The binder covered a mixed surface on a NUDIX domain-containing protein from Actinomadura harenae. Strands bearing histidines, leucines and a methionine made up much of the site, together with loops carrying prolines and charged side chains and a short helical stretch with an exposed aspartate.

Target sequence: MRIRSQTAAARERVVTEEGCSVIKHATASVLILCRRWADARWRMALIRHPRLDLWMVPGGHVEENENTAEAAVREAREETGLSGLRLLPAPGPRLPEGFPLRSVPQPWWITELTRCPPDNHLDQPHGHIDHIWLMGCQEPAPAAPGEHPLEWFTAEQIAALQEIPPDTQVLAAMVFAELDEHTGLAGIVTATA

The starting design was a minibinder of 63 residues with three helices, the second of which supplied most of the interface: RKSTSMINKIIEDLEEKFDVVFTDEIKSQLIHMALYFISNNDNPTYESVKKELEEYLDELEKQ

Modelled complex:
């Protein structure tokens, strides 16, 4: 029980209905992977939020003139300054050749933040539908300054972080487990394979 | 052990105020709310961020 009141069950029942009445915006988050160090270990890029003192993945709102894949690439570049970034294809069927609308890459996961305070995109409470992307990186040294300090972390380092959103920590652990168990995913991330 | 982050201290204050231990679900919700609140505020303070998160928790308790 997350709240010690006798109404914990009631709290759980009510959360869903109130959230359905709010406007929801699309957002993108990016897990960037690289294996270019001498120890041959995979690392994930995290950025440091200076105001919250928090490690997080790059991400932000999908703007009016872009799709969610374009937002993921833009946010990764802006926030980290990295070059040599590539979206990794999510598993699943692809649209047939000749499909009469343009195909765009699929996110790996979609999650929802059911309550977001007023922000610079909407001056009222709203929700976010987060589209989560994996990216490979061939050049771990930023080509330009990003908006936030960047560091590269191993699986063990992320598991030990205290200043990271729990959902980010869980996703990172899952992705690293796949990298350790499957050479196919590892080959996709390095991109030159 | 040695958490000095603003958001972690706010979360600890809120856990004390509501006499609860937050789950990872609630912590993730609160952390992401704080990130987006800051995008709309040039000079966020400890108290302004805490107040924003507190309002959400009050709504959960009201229901």
């Amino acid at each position: 029980m997350r709240i010690r009141s006798q109404t914990a069950a009631a709290r759980e029942r009510v959360v869903t209905e109130e959230g359905c009445s709010v406007i929801k915006h699309a957002t993108a988050s990016v897990l960037i992977l690289c294996r270019r160090w001498a120890d041959a270990r995979w690392r994930m890029a995290l950025i440091r939020h200076p105001r919250l003192d928090l490690w997080m993945v790059p991400g932000g709102h999908v703007e009016e003139n872009e799709n969610t894949a374009e937002a993921a690439v833009r946010e990764a570049r802006e926030e980290t300054g990295l070059s040599g970034l590539r979206l990794l294809p999510a598993p699943g069927p692809r649209l047939p050749e000749g499909f009469p609308l343009r195909s765009v890459p699929q996110p790996w996961w979609i999650t929802e933040l059911t309550r977001c305070p007023p922000d610079n995109h909407l001056d009222q409470p709203h929700g976010h539908i987060d589209h989560i992307w994996l990216m490979g990186c061939q050049e771990p040294a930023p080509a330009a300054p990003g908006e936030h300090p960047l560091e590269w972390f191993t699986a063990e380092q992320i598991a030990a972080l205290q200043e990271i959103p729990p959902d980010t920590q869980v996703l990172a652990a899952m992705v690293f487990a796949e990298l350790d168990e499957h050479t196919g995913l590892a080959g996709i991330v390095t991109a030159t394979a | 052990r040695k958490s000095t982050s603003m958001i972690n201290k706010i979360i600890e204050d809120l856990e004390e105020k509501f006499d609860v231990v937050f789950t990872d679900e609630i912590k993730s919700q609160l952390i992401h709310m704080a990130l987006y609140f800051i995008s709309n505020n040039d000079n966020p303070t400890y108290e302004s961020v805490k107040k924003e998160l507190e309002e959400y928790l009050d709504e959960l308790e009201k229901q």

All structures and effects on binding described here were computed, and none was measured.

The first mutant was S28I+N41D+D42Q. Binder S28, in helix 2, hydrogen-bonded to both the backbone and side chain of target D167, while loop residues N41 and D42 only grazed target R51. Predicted affinity fell sharply. The binder shifted, with I28 against target L113, P166 and D167 and neither loop position holding a contact. Losing the serine hydroxyl was a likely cause, although three residues changed together.

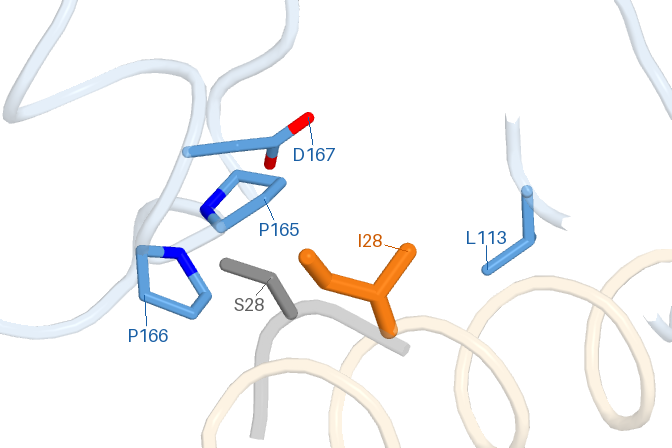
S28I beside target L113, P165, P166 and D167, with the old side chain gray, the new one orange and target residues blue. Dashes in these pictures mark polar contacts in a single prediction; the text goes by what most predictions agree on, which may be fewer bonds.

In K27T+L60M, both original residues were peripheral: K27 in helix 2 brushed target P166, and L60 in helix 3 brushed target V15. The mutant ranked about level with the start, which remained the baseline. T27 rested on P166 to no evident benefit, and M60 had no lasting contact.

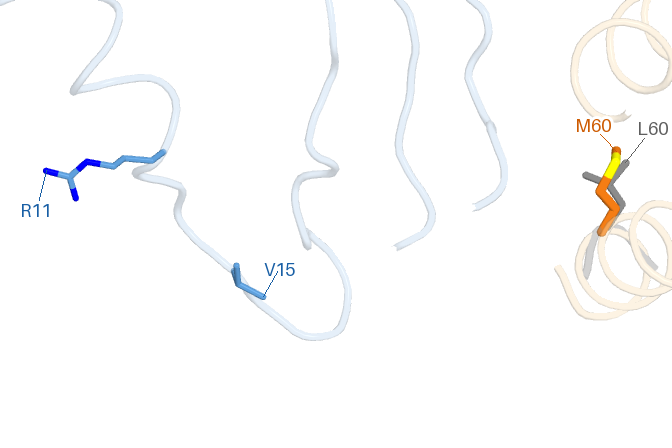
L60M with target R11 and V15.

D19S+Y56F altered a loop aspartate that scarcely reached target R4 and a helix 3 tyrosine lying against target R115. Predicted binding was essentially unchanged, and neither substitution was kept. S19 had no stable partner, but F56 still lay against R115, suggesting that this contact needed no hydroxyl.

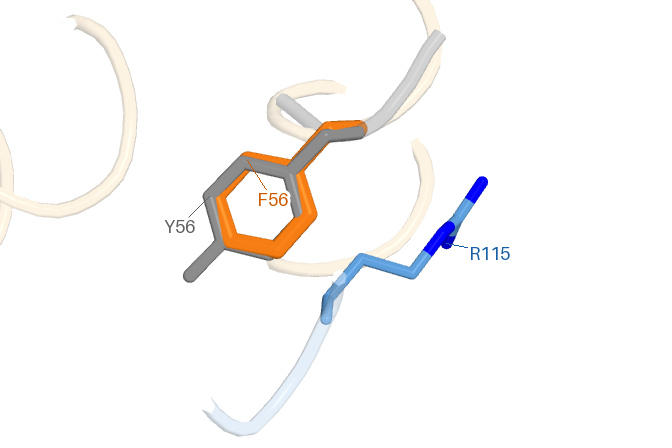
Y56F next to target R115.

M6P+L35K replaced two hydrophobic residues, M6 in helix 1 touching target L52, and L35 in helix 2 sitting among target H49, L52, L54 and M56. This mutant was predicted to bind better and became the baseline. P6 made only glancing contacts, while K35 kept L52 and M56, presumably through the hydrocarbon part of its side chain. Elsewhere, binder I7 reached target L54, and binder T4 and N40 gained hydrogen bonds to target E163 and the P118 backbone, respectively. The gain could not be assigned to either substitution alone.

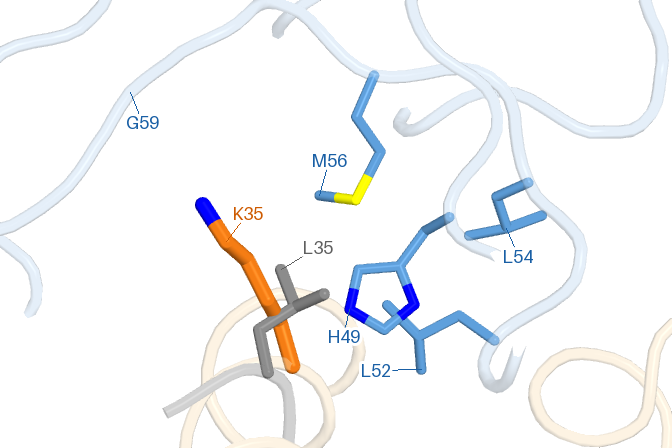
L35K among target H49, L52, L54, M56 and G59.

Next came S3K+S28H+I31W. In the baseline, S3 near the binder's N terminus hydrogen-bonded to target E163, S28 held target D167, and I31 in helix 2 leaned on target L54 and P165. The mutant ranked far lower, and no reliable binding arrangement emerged. Two bulkier side chains on one helical face may have been too much to accommodate, on top of losing the serine hydrogen bonds.

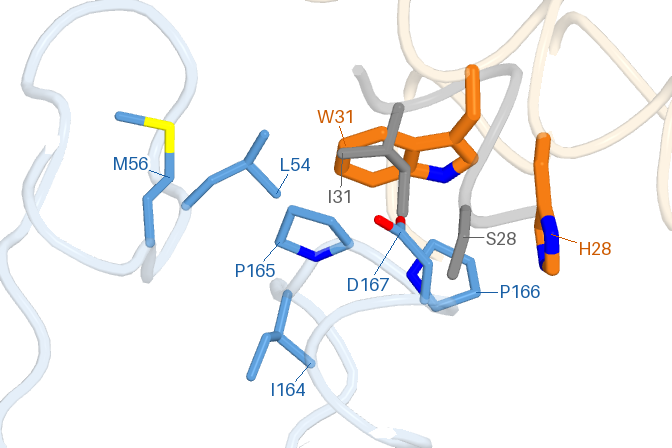
I31W and S28H with target L54, M56, I164, P165, P166 and D167.

S5L+Y36F+Y56R involved three parts of the binder. Loop residue S5 touched target E163, Y36 in helix 2 sat against target H61, L113, C116 and H128, and Y56 lay on target R115. Predicted affinity hardly moved, so the baseline stood. In a shifted pose, L5 made a backbone hydrogen bond with target R51, F36 kept only H61 and H128, and R56 largely left R115. New bonds near the binder's N terminus may have offset the losses along its helices.

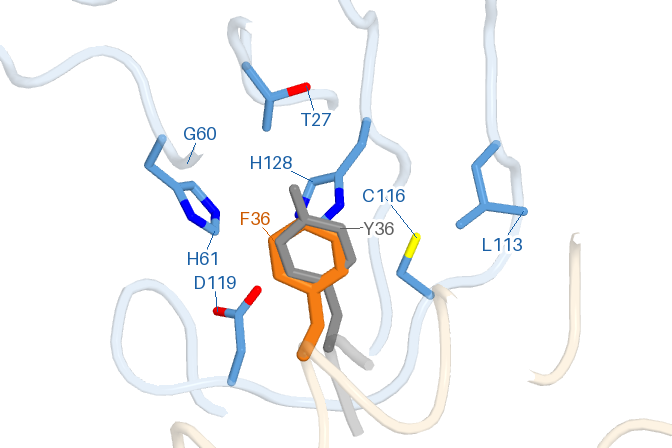
Y36F with target T27, G60, H61, L113, C116, D119 and H128.

N8F+S28L replaced a helix 1 asparagine in light contact with target L54, Q162 and E163, along with the serine bonded to target D167. The pair was expected to reduce affinity greatly. F8 found target L54 and I164, and L28 found target L113, P166 and D167, but the binder moved and its H32 also lost a hydrogen bond to D167. Added hydrophobic contact was apparently poor compensation for depriving that carboxylate of its partners.

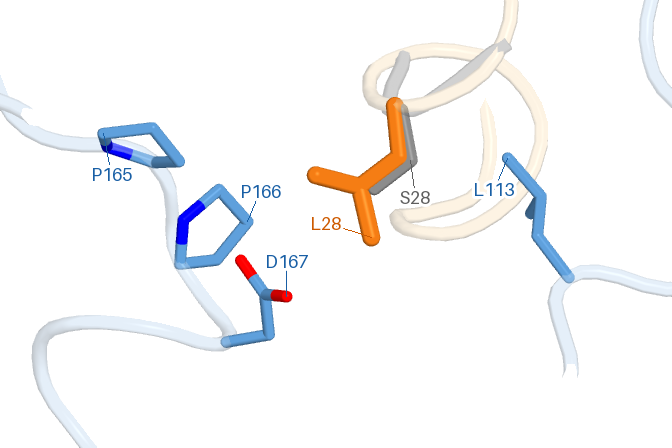
S28L near target L113, P165, P166 and D167, with the old binder laid onto the new pose.

In S5D+I38Q+E59Q, the outgoing S5 touched target E163, I38 in helix 2 nestled against target R51 and L52, and E59 in helix 3 formed a salt bridge with target R115. The mutant was predicted to bind far worse and could not be placed on the target with confidence. An acid near E163, a polar replacement for a hydrophobic contact and the loss of an ion pair could each have contributed.

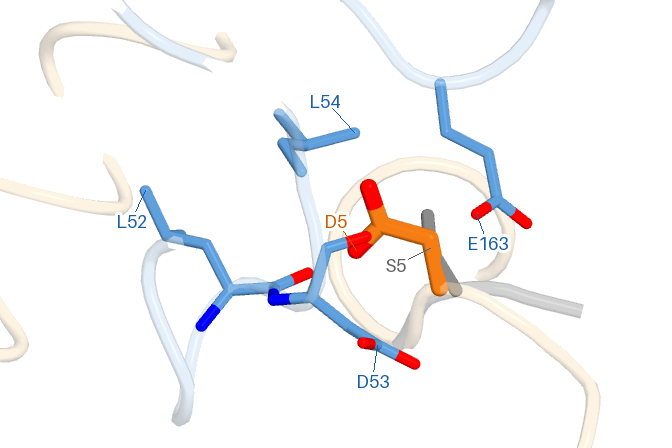
S5D near target L52, D53, L54 and E163, with the mutant laid onto the earlier design's pose.

T4V+N41D+E59K changed a loop threonine hydrogen-bonded to target E163, an asparagine whose backbone bonded to target R51, and the glutamate paired with target R115. It ranked lower than the baseline. V4 and D41 kept only marginal contact and K59 had no steady partner, although binder S5 and N8 picked up bonds to E163. Reversing the charge opposite R115 was a plausible cost, but was not tested alone.

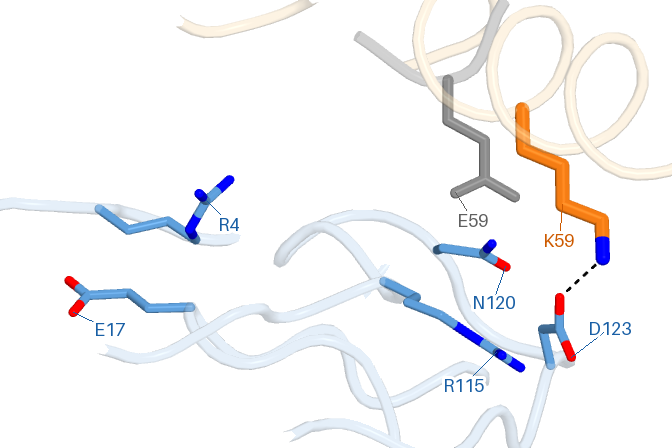
E59K with target R4, E17, R115, N120 and D123.

Both substitutions in H32W+S39D lay in helix 2, where H32 touched target L113 and hydrogen-bonded to target D167, and S39 had no regular contact. Predicted affinity rose, and the pair joined M6P+L35K in the baseline. W32 preserved both histidine contacts and extended to target M56 and P165, while D39 hydrogen-bonded to target H49. As the pose adjusted, binder Y36 reached target T27 and G60. An indole offers a broader surface while retaining an NH donor, which probably suited this spot, though the new bond at D39 may also have mattered.

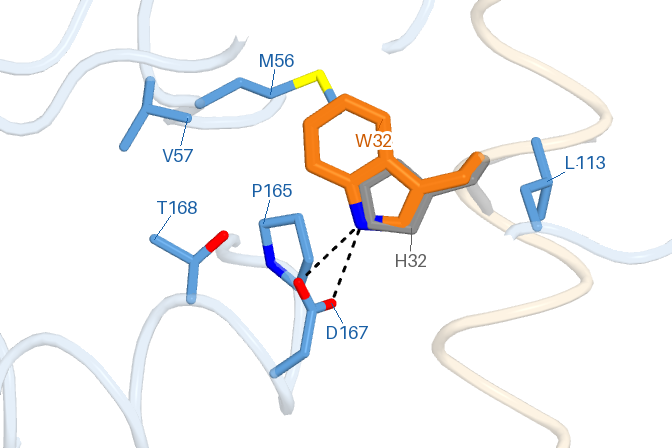
H32W among target M56, V57, L113, P165, D167 and T168.

N41T+E52Y followed, with binder N41 now resting on target D119, and E52 in helix 3 on target P117. This mutant ranked much lower. The binder changed position, T41 lost steady contact, and Y52 settled on a different loop, against target L52 and bonded to its backbone. Binder Q29 and M33 both lost target R115. The displacement may have accounted for the fall, but did not reveal which substitution was responsible.

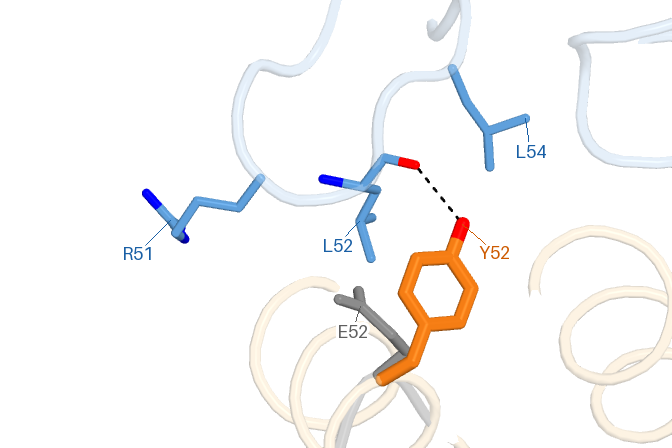
E52Y near target R51, L52 and L54, with the old binder laid onto the new pose.

I7G+N40D+E52Y put the same tyrosine in different company. Beforehand, I7 in helix 1 touched target L52 and L54, N40 in helix 2 touched target D119 and hydrogen-bonded to target N120 and H121, and E52 lay on target P117. The combination was expected to enhance affinity, and all three were carried forward. G7 made a backbone-to-backbone hydrogen bond with target L52, perhaps because glycine allowed a closer approach, and D40 bonded to target H61. This time Y52 stayed at P117, bonding to its backbone and also touching D119. Aromatic rings often sit well on proline, but the two opposite outcomes suggested that the accompanying substitutions mattered greatly.

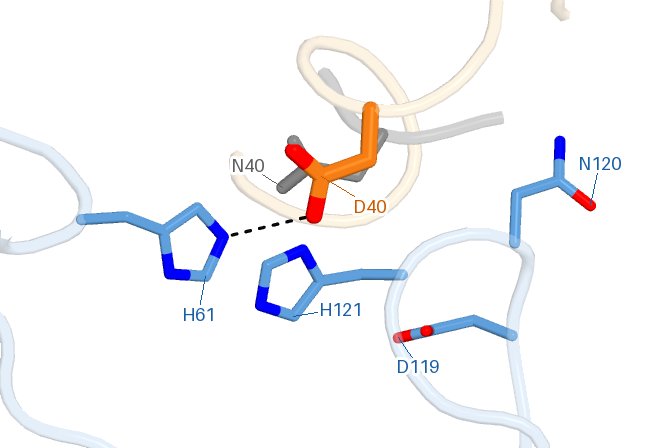
N40D with target H61, D119, N120 and H121.

D24E+Y36I+F37W ran along helix 2, where D24 touched target P166, Y36 contacted target T27, G60, H61 and H128, and F37 touched target D119. Predicted affinity fell. E24 and W37 kept their predecessors' partners, but I36 retained only H128, and binder W32 lost target M56, V57 and P165. Since phenylalanine at 36 had been tolerated in an earlier mutant, losing the ring's reach seemed the likeliest explanation.

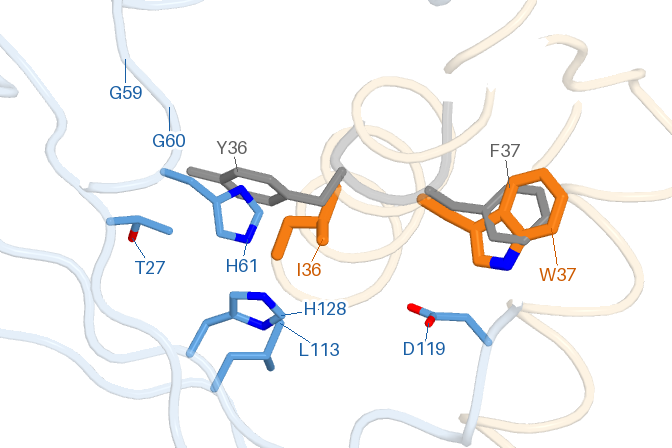
Y36I and F37W with target T27, G59, G60, H61, L113, D119 and H128.

Y56W+Q63E changed the tyrosine lying on target R115 and P117 and the terminal glutamine, which just reached R115. The mutant ranked about the same and was not adopted. W56 kept both contacts and bonded to the backbone of target T114, while E63 formed a salt bridge with R115. The contacts did not explain why these additions brought no clear gain.

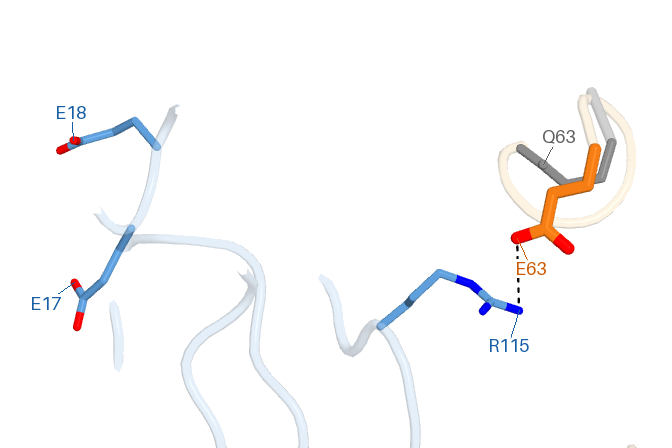
Q63E with target E17, E18 and R115.

In A34G+E55H, the helix 2 alanine had only skimmed target L52, and the helix 3 glutamate touched target P117. The mutant was predicted to bind worse. Both new residues made much the same contacts as before, yet binder W32 lost target V57, L113 and P165. Glycine may have loosened helix 2, although the local contacts offered no direct explanation.

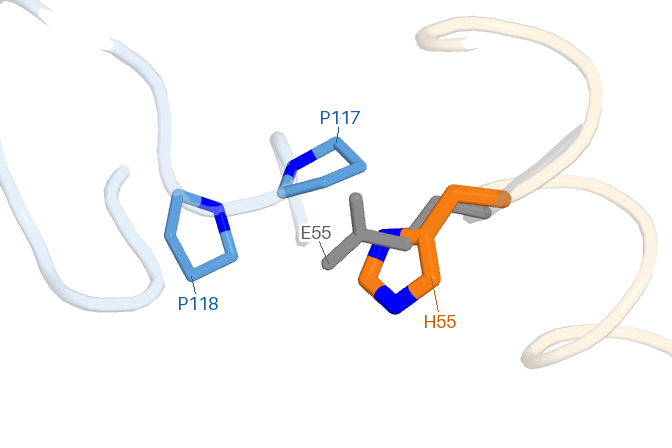
E55H beside target P117 and P118.

S28I+W32P replaced two residues hydrogen-bonded to target D167, of which the tryptophan also lay against target M56, V57, L113 and P165. Predicted affinity fell steeply, with no trustworthy pose to inspect. Neither new side chain could donate a hydrogen bond, and a proline within helix 2 probably distorted the main binding element as well.

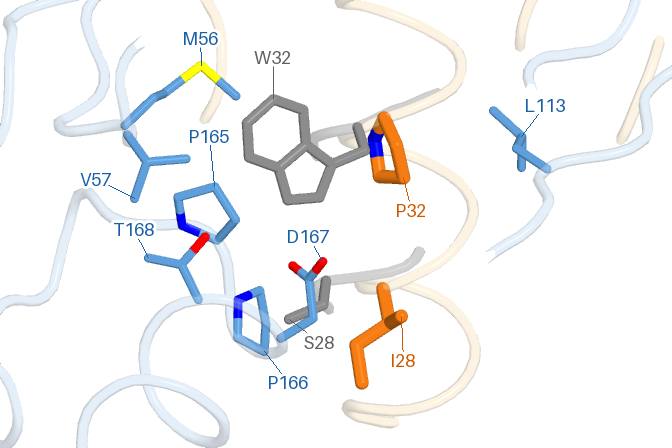
W32P and S28I with target M56, V57, L113, P165, P166, D167 and T168.

The best design therefore carried M6P+I7G+H32W+L35K+S39D+N40D+E52Y. It ranked far higher than the start, and its interface was predicted with confidence.

Final sequence: RKSTSPGNKIIEDLEEKFDVVFTDEIKSQLIWMAKYFIDDNDNPTYESVKKYLEEYLDELEKQ

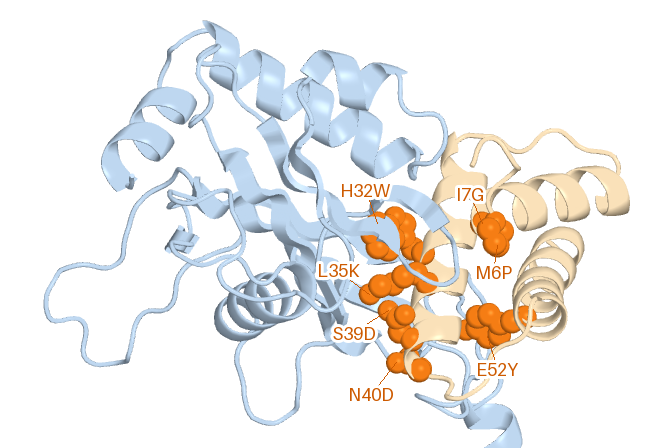
The final complex, with the target pale blue, the binder pale orange and side chains that differ from the start as orange spheres.

For this target, the predictions favored a binder whose helix 2 combined hydrogen bonds to target D167 with hydrophobic contact around it. That meant a small serine at 28, isoleucine at 31 against target L54 and P165, and tryptophan at 32 providing both a donor and a broad ring. Farther along, they favored lysine at 35, which in the final model lay against target L52 and M56 and bonded to the target G59 backbone, an aromatic ring at 36, isoleucine at 38, and aspartates at 39 and 40 facing target H49 and H61. On the flanks, the preferred design had proline at 6 and glycine at 7 against target L52, and tyrosine at 52 on target P117. Because substitutions always came in groups, these individual preferences remained inferences.

The clearest thing to avoid was a larger residue at binder position 28, since every mutant with one ranked far lower. The predictions also went against mutants that put proline or glycine within helix 2, removed the ring at 36, or replaced binder N41 or E59.